The target is a SUF system FeS assembly protein of the NifU family, from Cyanophyceae.

Target sequence: MNRQQQLILDHYKQPHHRGRTALVHRSHQGRTPYCGDIINLTIQLNASEEIIEDLQFEGNGCVICLASADLMAEAVRGKRVHEALQMVEQFRQMMQGQGKFPDYPQELAKLNSLQTITHPLRIKCANLAWYTLKAALSQPLADR

Starting minibinder sequence: GPKYPPDTPAGILEKRLRNMLMSLRASRAVLRAAYRAKGKLGDPRYQRVDAKFTEELELVKKARSLDGLPEKVARFLFEVDDAYAAVQQ

Computed backbone of the complex, before any changes:
Amino acid sequence: MNRQQQLILDHYKQPHHRGRTALVHRSHQGRTPYCGDIINLTIQLNASEEIIEDLQFEGNGCVICLASADLMAEAVRGKRVHEALQMVEQFRQMMQGQGKFPDYPQELAKLNSLQTITHPLRIKCANLAWYTLKAALSQPLADR
Amino acid sequence: GPKYPPDTPAGILEKRLRNMLMSLRASRAVLRAAYRAKGKLGDPRYQRVDAKFTEELELVKKARSLDGLPEKVARFLFEVDDAYAAVQQ
């Protein structure tokens, strides 16, 4: 097993962002039609709704699905909402063989580990969390 | 449908094992299709990985707990990923 595969396995075994955020400003559930993976994403935004203060995931799925969710949460935490949406598109392109993330900072560089996944059904597993993030960030905030 | 209520420990285990079986079977079918398309079903690397699918499926079918099983299946599926990438060269 190579270093990139080991990093993926480590994020599956010891996720840092599994749970629910303390405040939930946006949330969404993503599902795959093929393998039964489910990701529930919760997002805490700052007061102006421009910055992702925290995001957490729950769910069940394969190793790729859950590791991708944890890597995603680590990478987009603290980013502006519009930057996170750009990263969703960048990740989709990378999984289609188009480009990669920068080698710095570490949380972006770690996303490149998922380039090892070229099997078409497992690519869908890697994309689920990112699809769920896009859906969550595209929803209007619930009235308080 | 499910043999146990889905919110119980037994129901959660059943769903997790069923999802592993689905993933293994789908991955096996995709790998075979890729090797067949290249005329490489006789390749020793493919045959070795395909035989290991049989072992992994039996392990999941007989499991009574998750006890290390998700990691074991994940390590095998990385071997499948490697074999898939190799045939696409």
């Amino acid at each position: 097993m190579n270093r990139q595969q080991q990093l993926i396995l480590d994020h599956y075994k010891q996720p840092h962002h599994r749970g629910r955020t303390a405040l939930v400003h946006r949330s969404h559930q993503g599902r795959t039609p093929y393998c039964g993976d489910i990701i529930n994403l919760t997002i805490q935004l700052n007061a102006s709704e421009e910055i992702i203060e925290d995001l957490q995931f729950e769910g069940n799925g394969c190793v790729i699905c859950l590791a991708s969710a944890d890597l995603m949460a680590e990478a987009v935490r603290g980013k502006r909402v519009h930057e996170a949406l750009q990263m969703v598109e960048q990740f989709r392109q990378m999984m289609q063989g188009q480009g990669k993330f920068p080698d710095y900072p570490q949380e972006l560089a770690k996303l490149n580990s998922l380039q090892t996944i070229t099997h078409p059904l497992r690519i869908k597993c890697a994309n689920l969390a990112w699809y769920t993030l896009k859906a969550a960030l595209s929803q209007p905030l619930a009235d308080r | 449908g499910p043999k146990y209520p889905p919110d119980t420990p037994a129901g959660i285990l059943e769903k997790r094992l069923r999802n592993m079986l689905m993933s293994l079977r789908a991955s096996r079918a995709v790998l075979r299709a890729a090797y067949r398309a290249k005329g490489k079903l006789g390749d020793p690397r493919y045959q070795r990985v395909d035989a290991k699918f049989t072992e992994e499926l039996e392990l999941v079918k007989k499991a009574r707990s998750l006890d290390g099983l998700p990691e074991k299946v994940a390590r095998f599926l990385f071997e499948v990923d490697d074999a898939y990438a190799a045939v696409q060269q």

All structures and outcomes here are computed predictions, with no experiment to confirm them.

The first mutant carries K15R, in helix 1 of the binder, and its computed binding is about level with the starting design. Lys15 only grazes the target's Gly36, and arginine likewise only grazes the target's Asn60. The swap keeps the positive charge at a position that appears peripheral. The starting design remains the template, the best design so far and the one that receives the next edit.

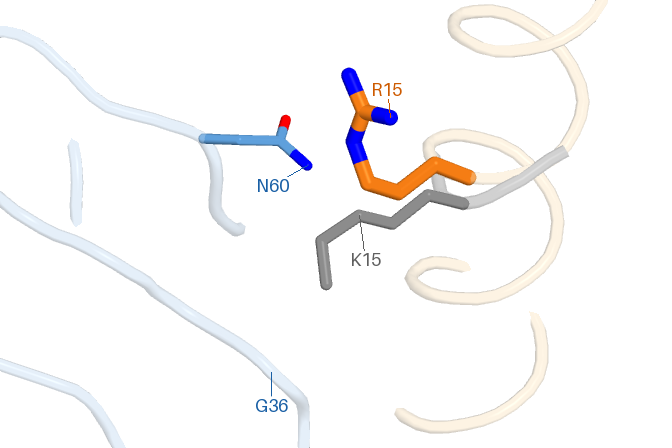
K15R beside the target's Gly36 and Asn60, with the old side chain in gray, the new one in orange and target residues in blue. Each close-up shows one of several predicted models, with close polar atoms joined by dashes; the description keeps to bonds found in a majority of the models.

F78I, in helix 3, underperforms in silico. The binder's Phe78 rests against Met1, Gln5, Ile8, Ile64 and Ile117 of the target, whereas isoleucine reaches only Met1 and Gln5. Contacts also shift elsewhere, with the binder's Ser27 trading a backbone hydrogen bond to the target's His119 for a hydrogen bond to Arg122. The smaller, branched side chain probably cannot cover this largely hydrophobic patch, and Phe78 stays.

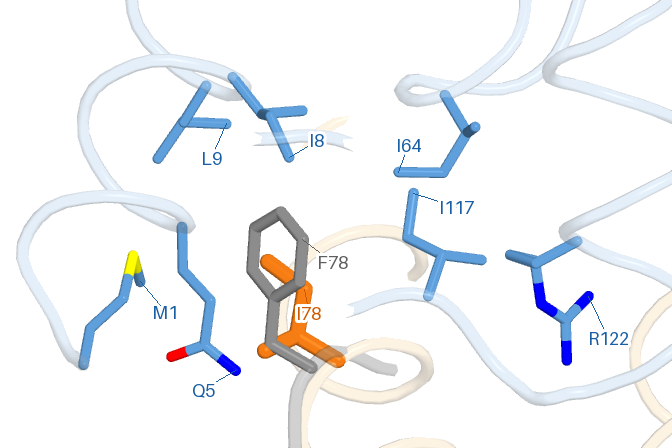
F78I among target residues including Met1, Gln5, Ile8, Ile64 and Ile117.

L57I, in helix 2, is predicted to bind better and becomes the template. Neither side chain has a lasting contact with the target. The gains are in helix 3, where the binder's Val80 now meets the target's His119, and its Asp81 adds packing against Ile117 and a backbone hydrogen bond to Thr118. The effect seems indirect, perhaps through a change in how the binder's helices sit together.

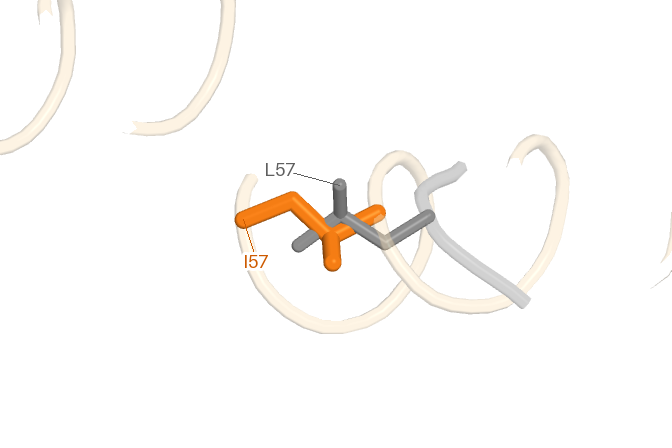
L57I, with no target residue near enough to be drawn.

R16Q, in helix 1, leaves computed binding about where it was. In the current template Arg16 only brushes the target's Asn60, and glutamine does the same, while the binder's Asn19 loses its contact with the target's Cys35. The charge at position 16 seems to contribute little. The template is unchanged.

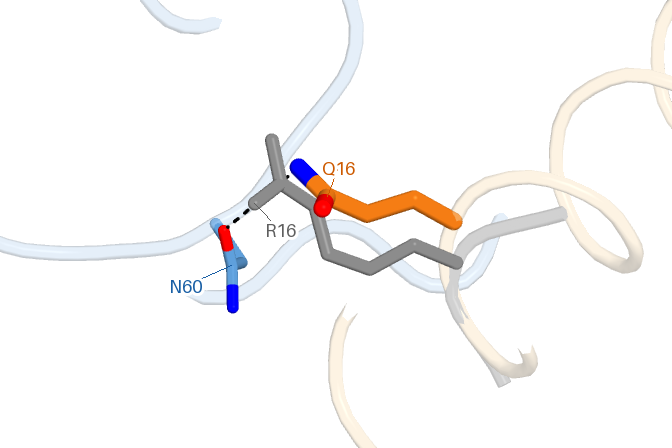
R16Q next to the target's Asn60.

S23L, also in helix 1, is predicted to be harmless but brings no gain. Ser23 has no stable partner on the target, and the longer leucine reaches the target's Cys35. This added contact apparently counts for little, and the edit is not carried forward.

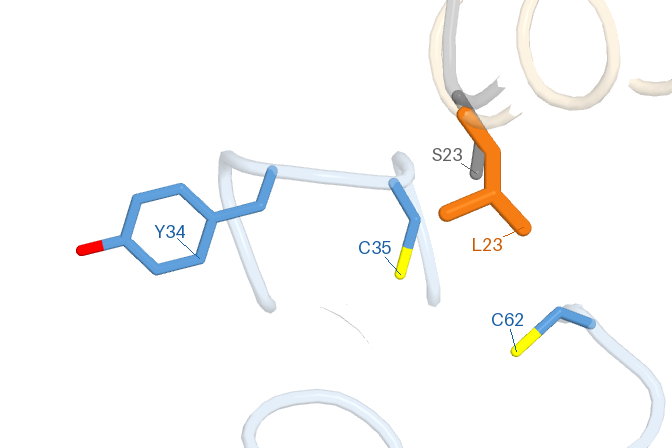
S23L with the target's Tyr34, Cys35 and Cys62.

With D81Q, in helix 3, the mutant roughly matches the template in silico. Asp81 forms a salt bridge with the target's Arg122 and hydrogen bonds to the backbone of Thr118 and His119. Neutral glutamine gives up the salt bridge, but still bonds to that backbone and extends to the target's Thr116. Other contacts come and go, so gains and losses may cancel. Asp81 is retained.

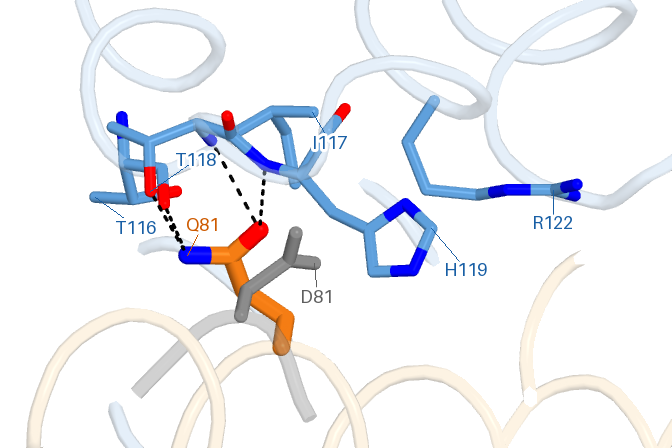
D81Q with the target's Thr116, Ile117, Thr118, His119 and Arg122.

A85Q, further along helix 3, is predicted to be harmful and is dropped. Ala85 sits against the target's Thr118, while glutamine only skims Thr116 and Thr118. The binder's Phe78 and Asp81 also lose the target's Ile117, and Val80 loses His119. A longer side chain may keep this end of the helix from settling close to the target's loop.

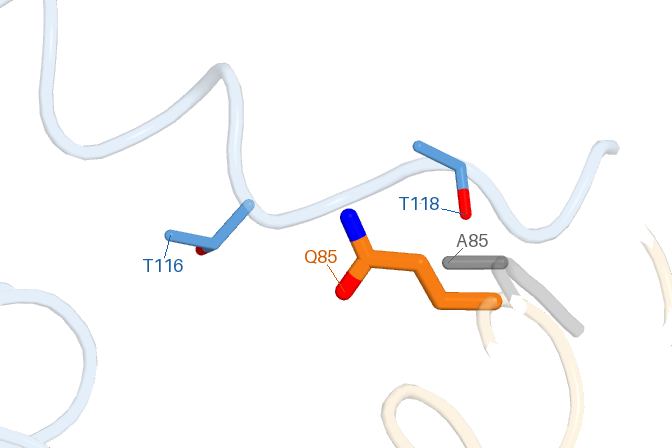
A85Q near the target's Thr116 and Thr118.

The next mutant has F78Q in helix 3, and computed binding goes down. Glutamine touches and hydrogen bonds to the target's Gln5, but lacks the ring's contacts with Met1, Ile8, Ile64 and Ile117. The binder also loses the salt bridge from Glu71 to the target's Lys13 and the hydrogen bond from Asp82 to Gln5. Taken with F78I, this suggests that the site needs a side chain both large and nonpolar. The template keeps Phe78.

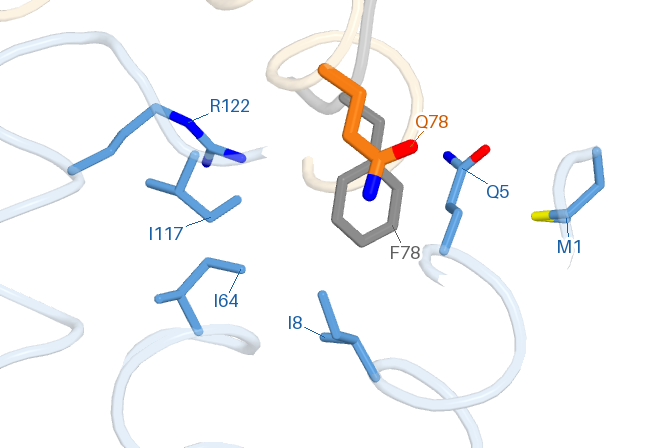
F78Q among target residues including Met1, Gln5, Ile8, Ile64 and Ile117.

S23A, in helix 1, is predicted to bind worse and is set aside. Neither serine nor alanine holds a contact with the target, yet the contacts that the binder's Val80 and Asp81 gained with L57I disappear. Since leucine is tolerated here, the missing hydroxyl alone is an unlikely cause, and the local contacts offer no explanation.

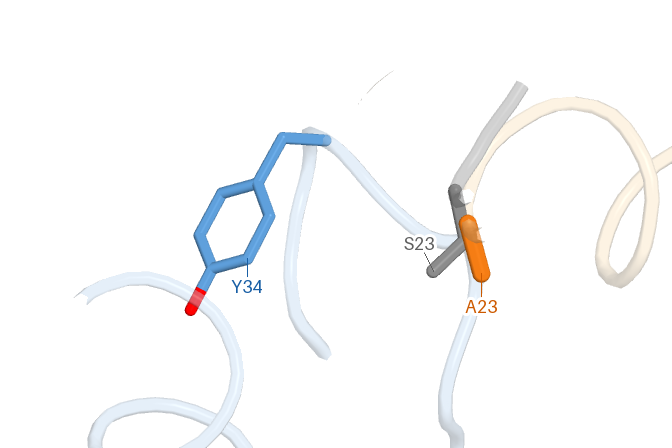
S23A near the target's Tyr34.

A74E, in helix 3, outperforms the template in silico. Ala74 touches only the target's Val63. Glutamate lies against Leu9, Val63 and Ile64 and forms a salt bridge with the target's Arg122, although the binder's Phe78 loses Ile64. The gain plausibly comes from a side chain whose carbon stretch covers nonpolar surface while its acidic tip reaches a positive charge. The template is now L57I/A74E.

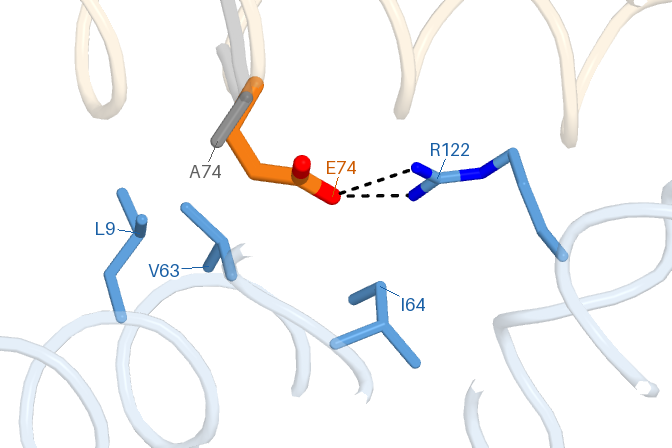
A74E with the target's Leu9, Val63, Ile64 and Arg122.

E74P changes the same position, and computed binding goes down sharply. Proline keeps only the contact with the target's Val63, losing Leu9, Ile64 and the salt bridge to Arg122. It also lacks the backbone NH used in helical hydrogen bonds and may distort helix 3, which would fit the packing lost by the binder's Glu71 and Val80. Glu74 stays.

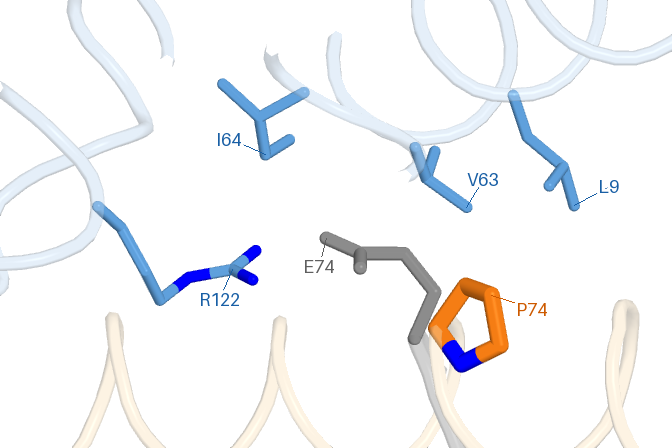
E74P with the target's Leu9, Val63, Ile64 and Arg122.

V73I, next door in helix 3, is predicted to be neutral and is not adopted. Neither valine nor isoleucine engages the target consistently. The binder's Glu74 loses its contact with the target's Leu9 at no evident cost, which suggests that this contact is a minor part of its contribution.

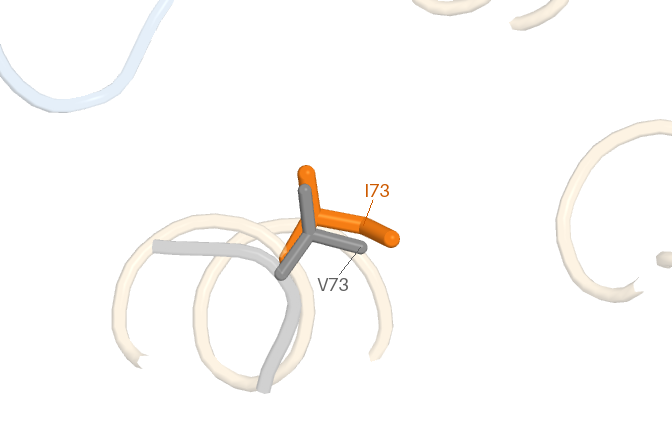
V73I, with no target residue close enough to be shown.

R75Y, also in helix 3, makes no clear difference to computed binding. Tyrosine lies against the target's Met1 and Leu9 just as arginine does. These nonpolar partners probably accept either an aromatic ring or the carbon chain of arginine, with little regard for charge. The template keeps Arg75.

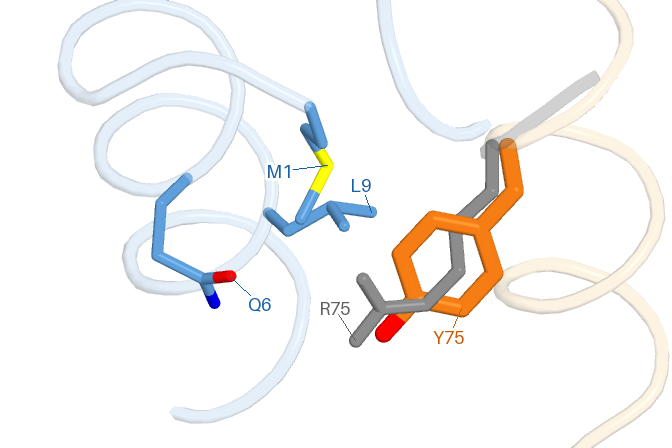
R75Y with the target's Met1, Gln6 and Leu9.

S27I, in helix 1, is predicted to be helpful. Ser27 offers only a backbone hydrogen bond to the target's His119. Isoleucine preserves it and also nestles against His119, Leu121 and Arg122. The extra nonpolar bulk likely fills space that serine leaves open, outweighing the lost contact between the binder's Val80 and His119. The template becomes S27I/L57I/A74E.

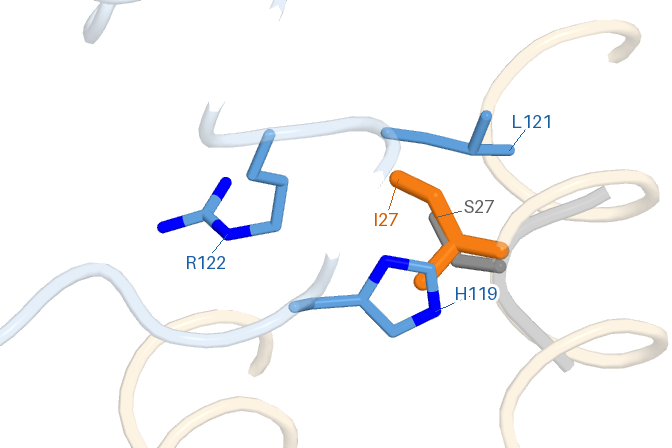
S27I with the target's His119, Leu121 and Arg122.

I27M, at the same position, performs about as well as the template in silico. Methionine makes the same backbone hydrogen bond and meets the same target residues, and the binder's Val80 regains the target's His119. The site seems to accept hydrophobic bulk whether branched or unbranched. Ile27 remains.

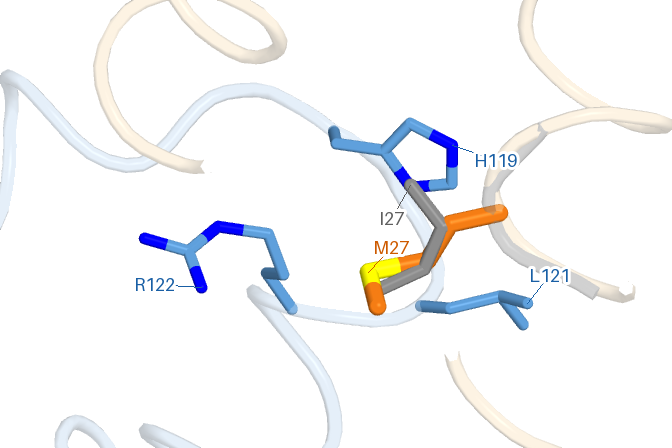
I27M with the target's His119, Leu121 and Arg122.

With N19Q, in helix 1, computed binding holds steady. Asn19 rests on the target's Cys35, whereas the longer glutamine makes only glancing contact with Cys35 and Gly36. As with S23L, contact at Cys35 appears to matter little, and the edit is left out.

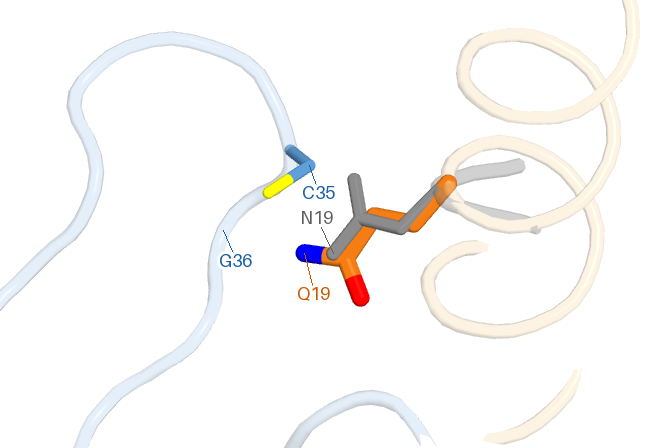
N19Q beside the target's Cys35 and Gly36.

The best design overall is S27I/L57I/A74E. It is predicted to bind far better than the starting design, and its interface is modelled with confidence.

Final sequence: GPKYPPDTPAGILEKRLRNMLMSLRAIRAVLRAAYRAKGKLGDPRYQRVDAKFTEEIELVKKARSLDGLPEKVERFLFEVDDAYAAVQQ

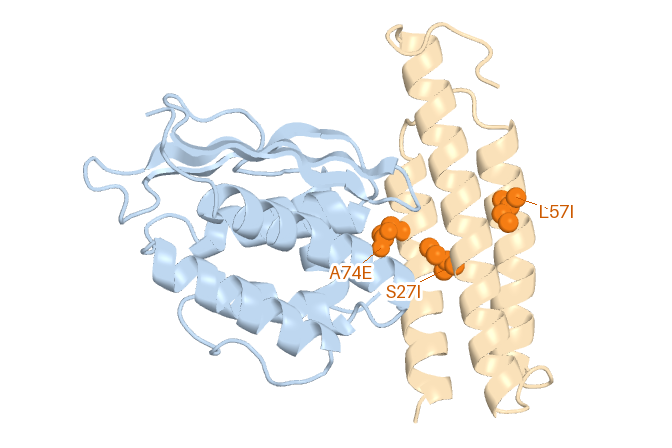
The whole final complex, with the target in pale blue, the binder in pale orange and the side chains that differ from the start as orange spheres.

For this target, the predictions favor a binder that makes most of its contacts through helix 3, supported by helix 1. Binder position 78 needs a large hydrophobic side chain, with phenylalanine the best of those tried against the target's Met1, Gln5, Ile8 and Ile117. Position 74 favors glutamate, which covers the target's Val63 and Ile64 and pairs with Arg122. Position 27 favors isoleucine or methionine against the target's His119, Leu121 and Arg122. Position 81 can be aspartate or glutamine, both of which hydrogen bond to the backbone of the target's Thr118 and His119. Away from the interface, isoleucine is favored over leucine at 57. The binder's Val30, Pro70, Glu71, Leu77 and Tyr84 also line the modelled interface, though no mutant tests them.

The predictions argue against a smaller or polar residue at binder position 78, glutamine in place of the small Ala85, alanine at 23 and especially proline at 74. The edits tried at 15, 16, 19, 73 and 75 offer no predicted benefit.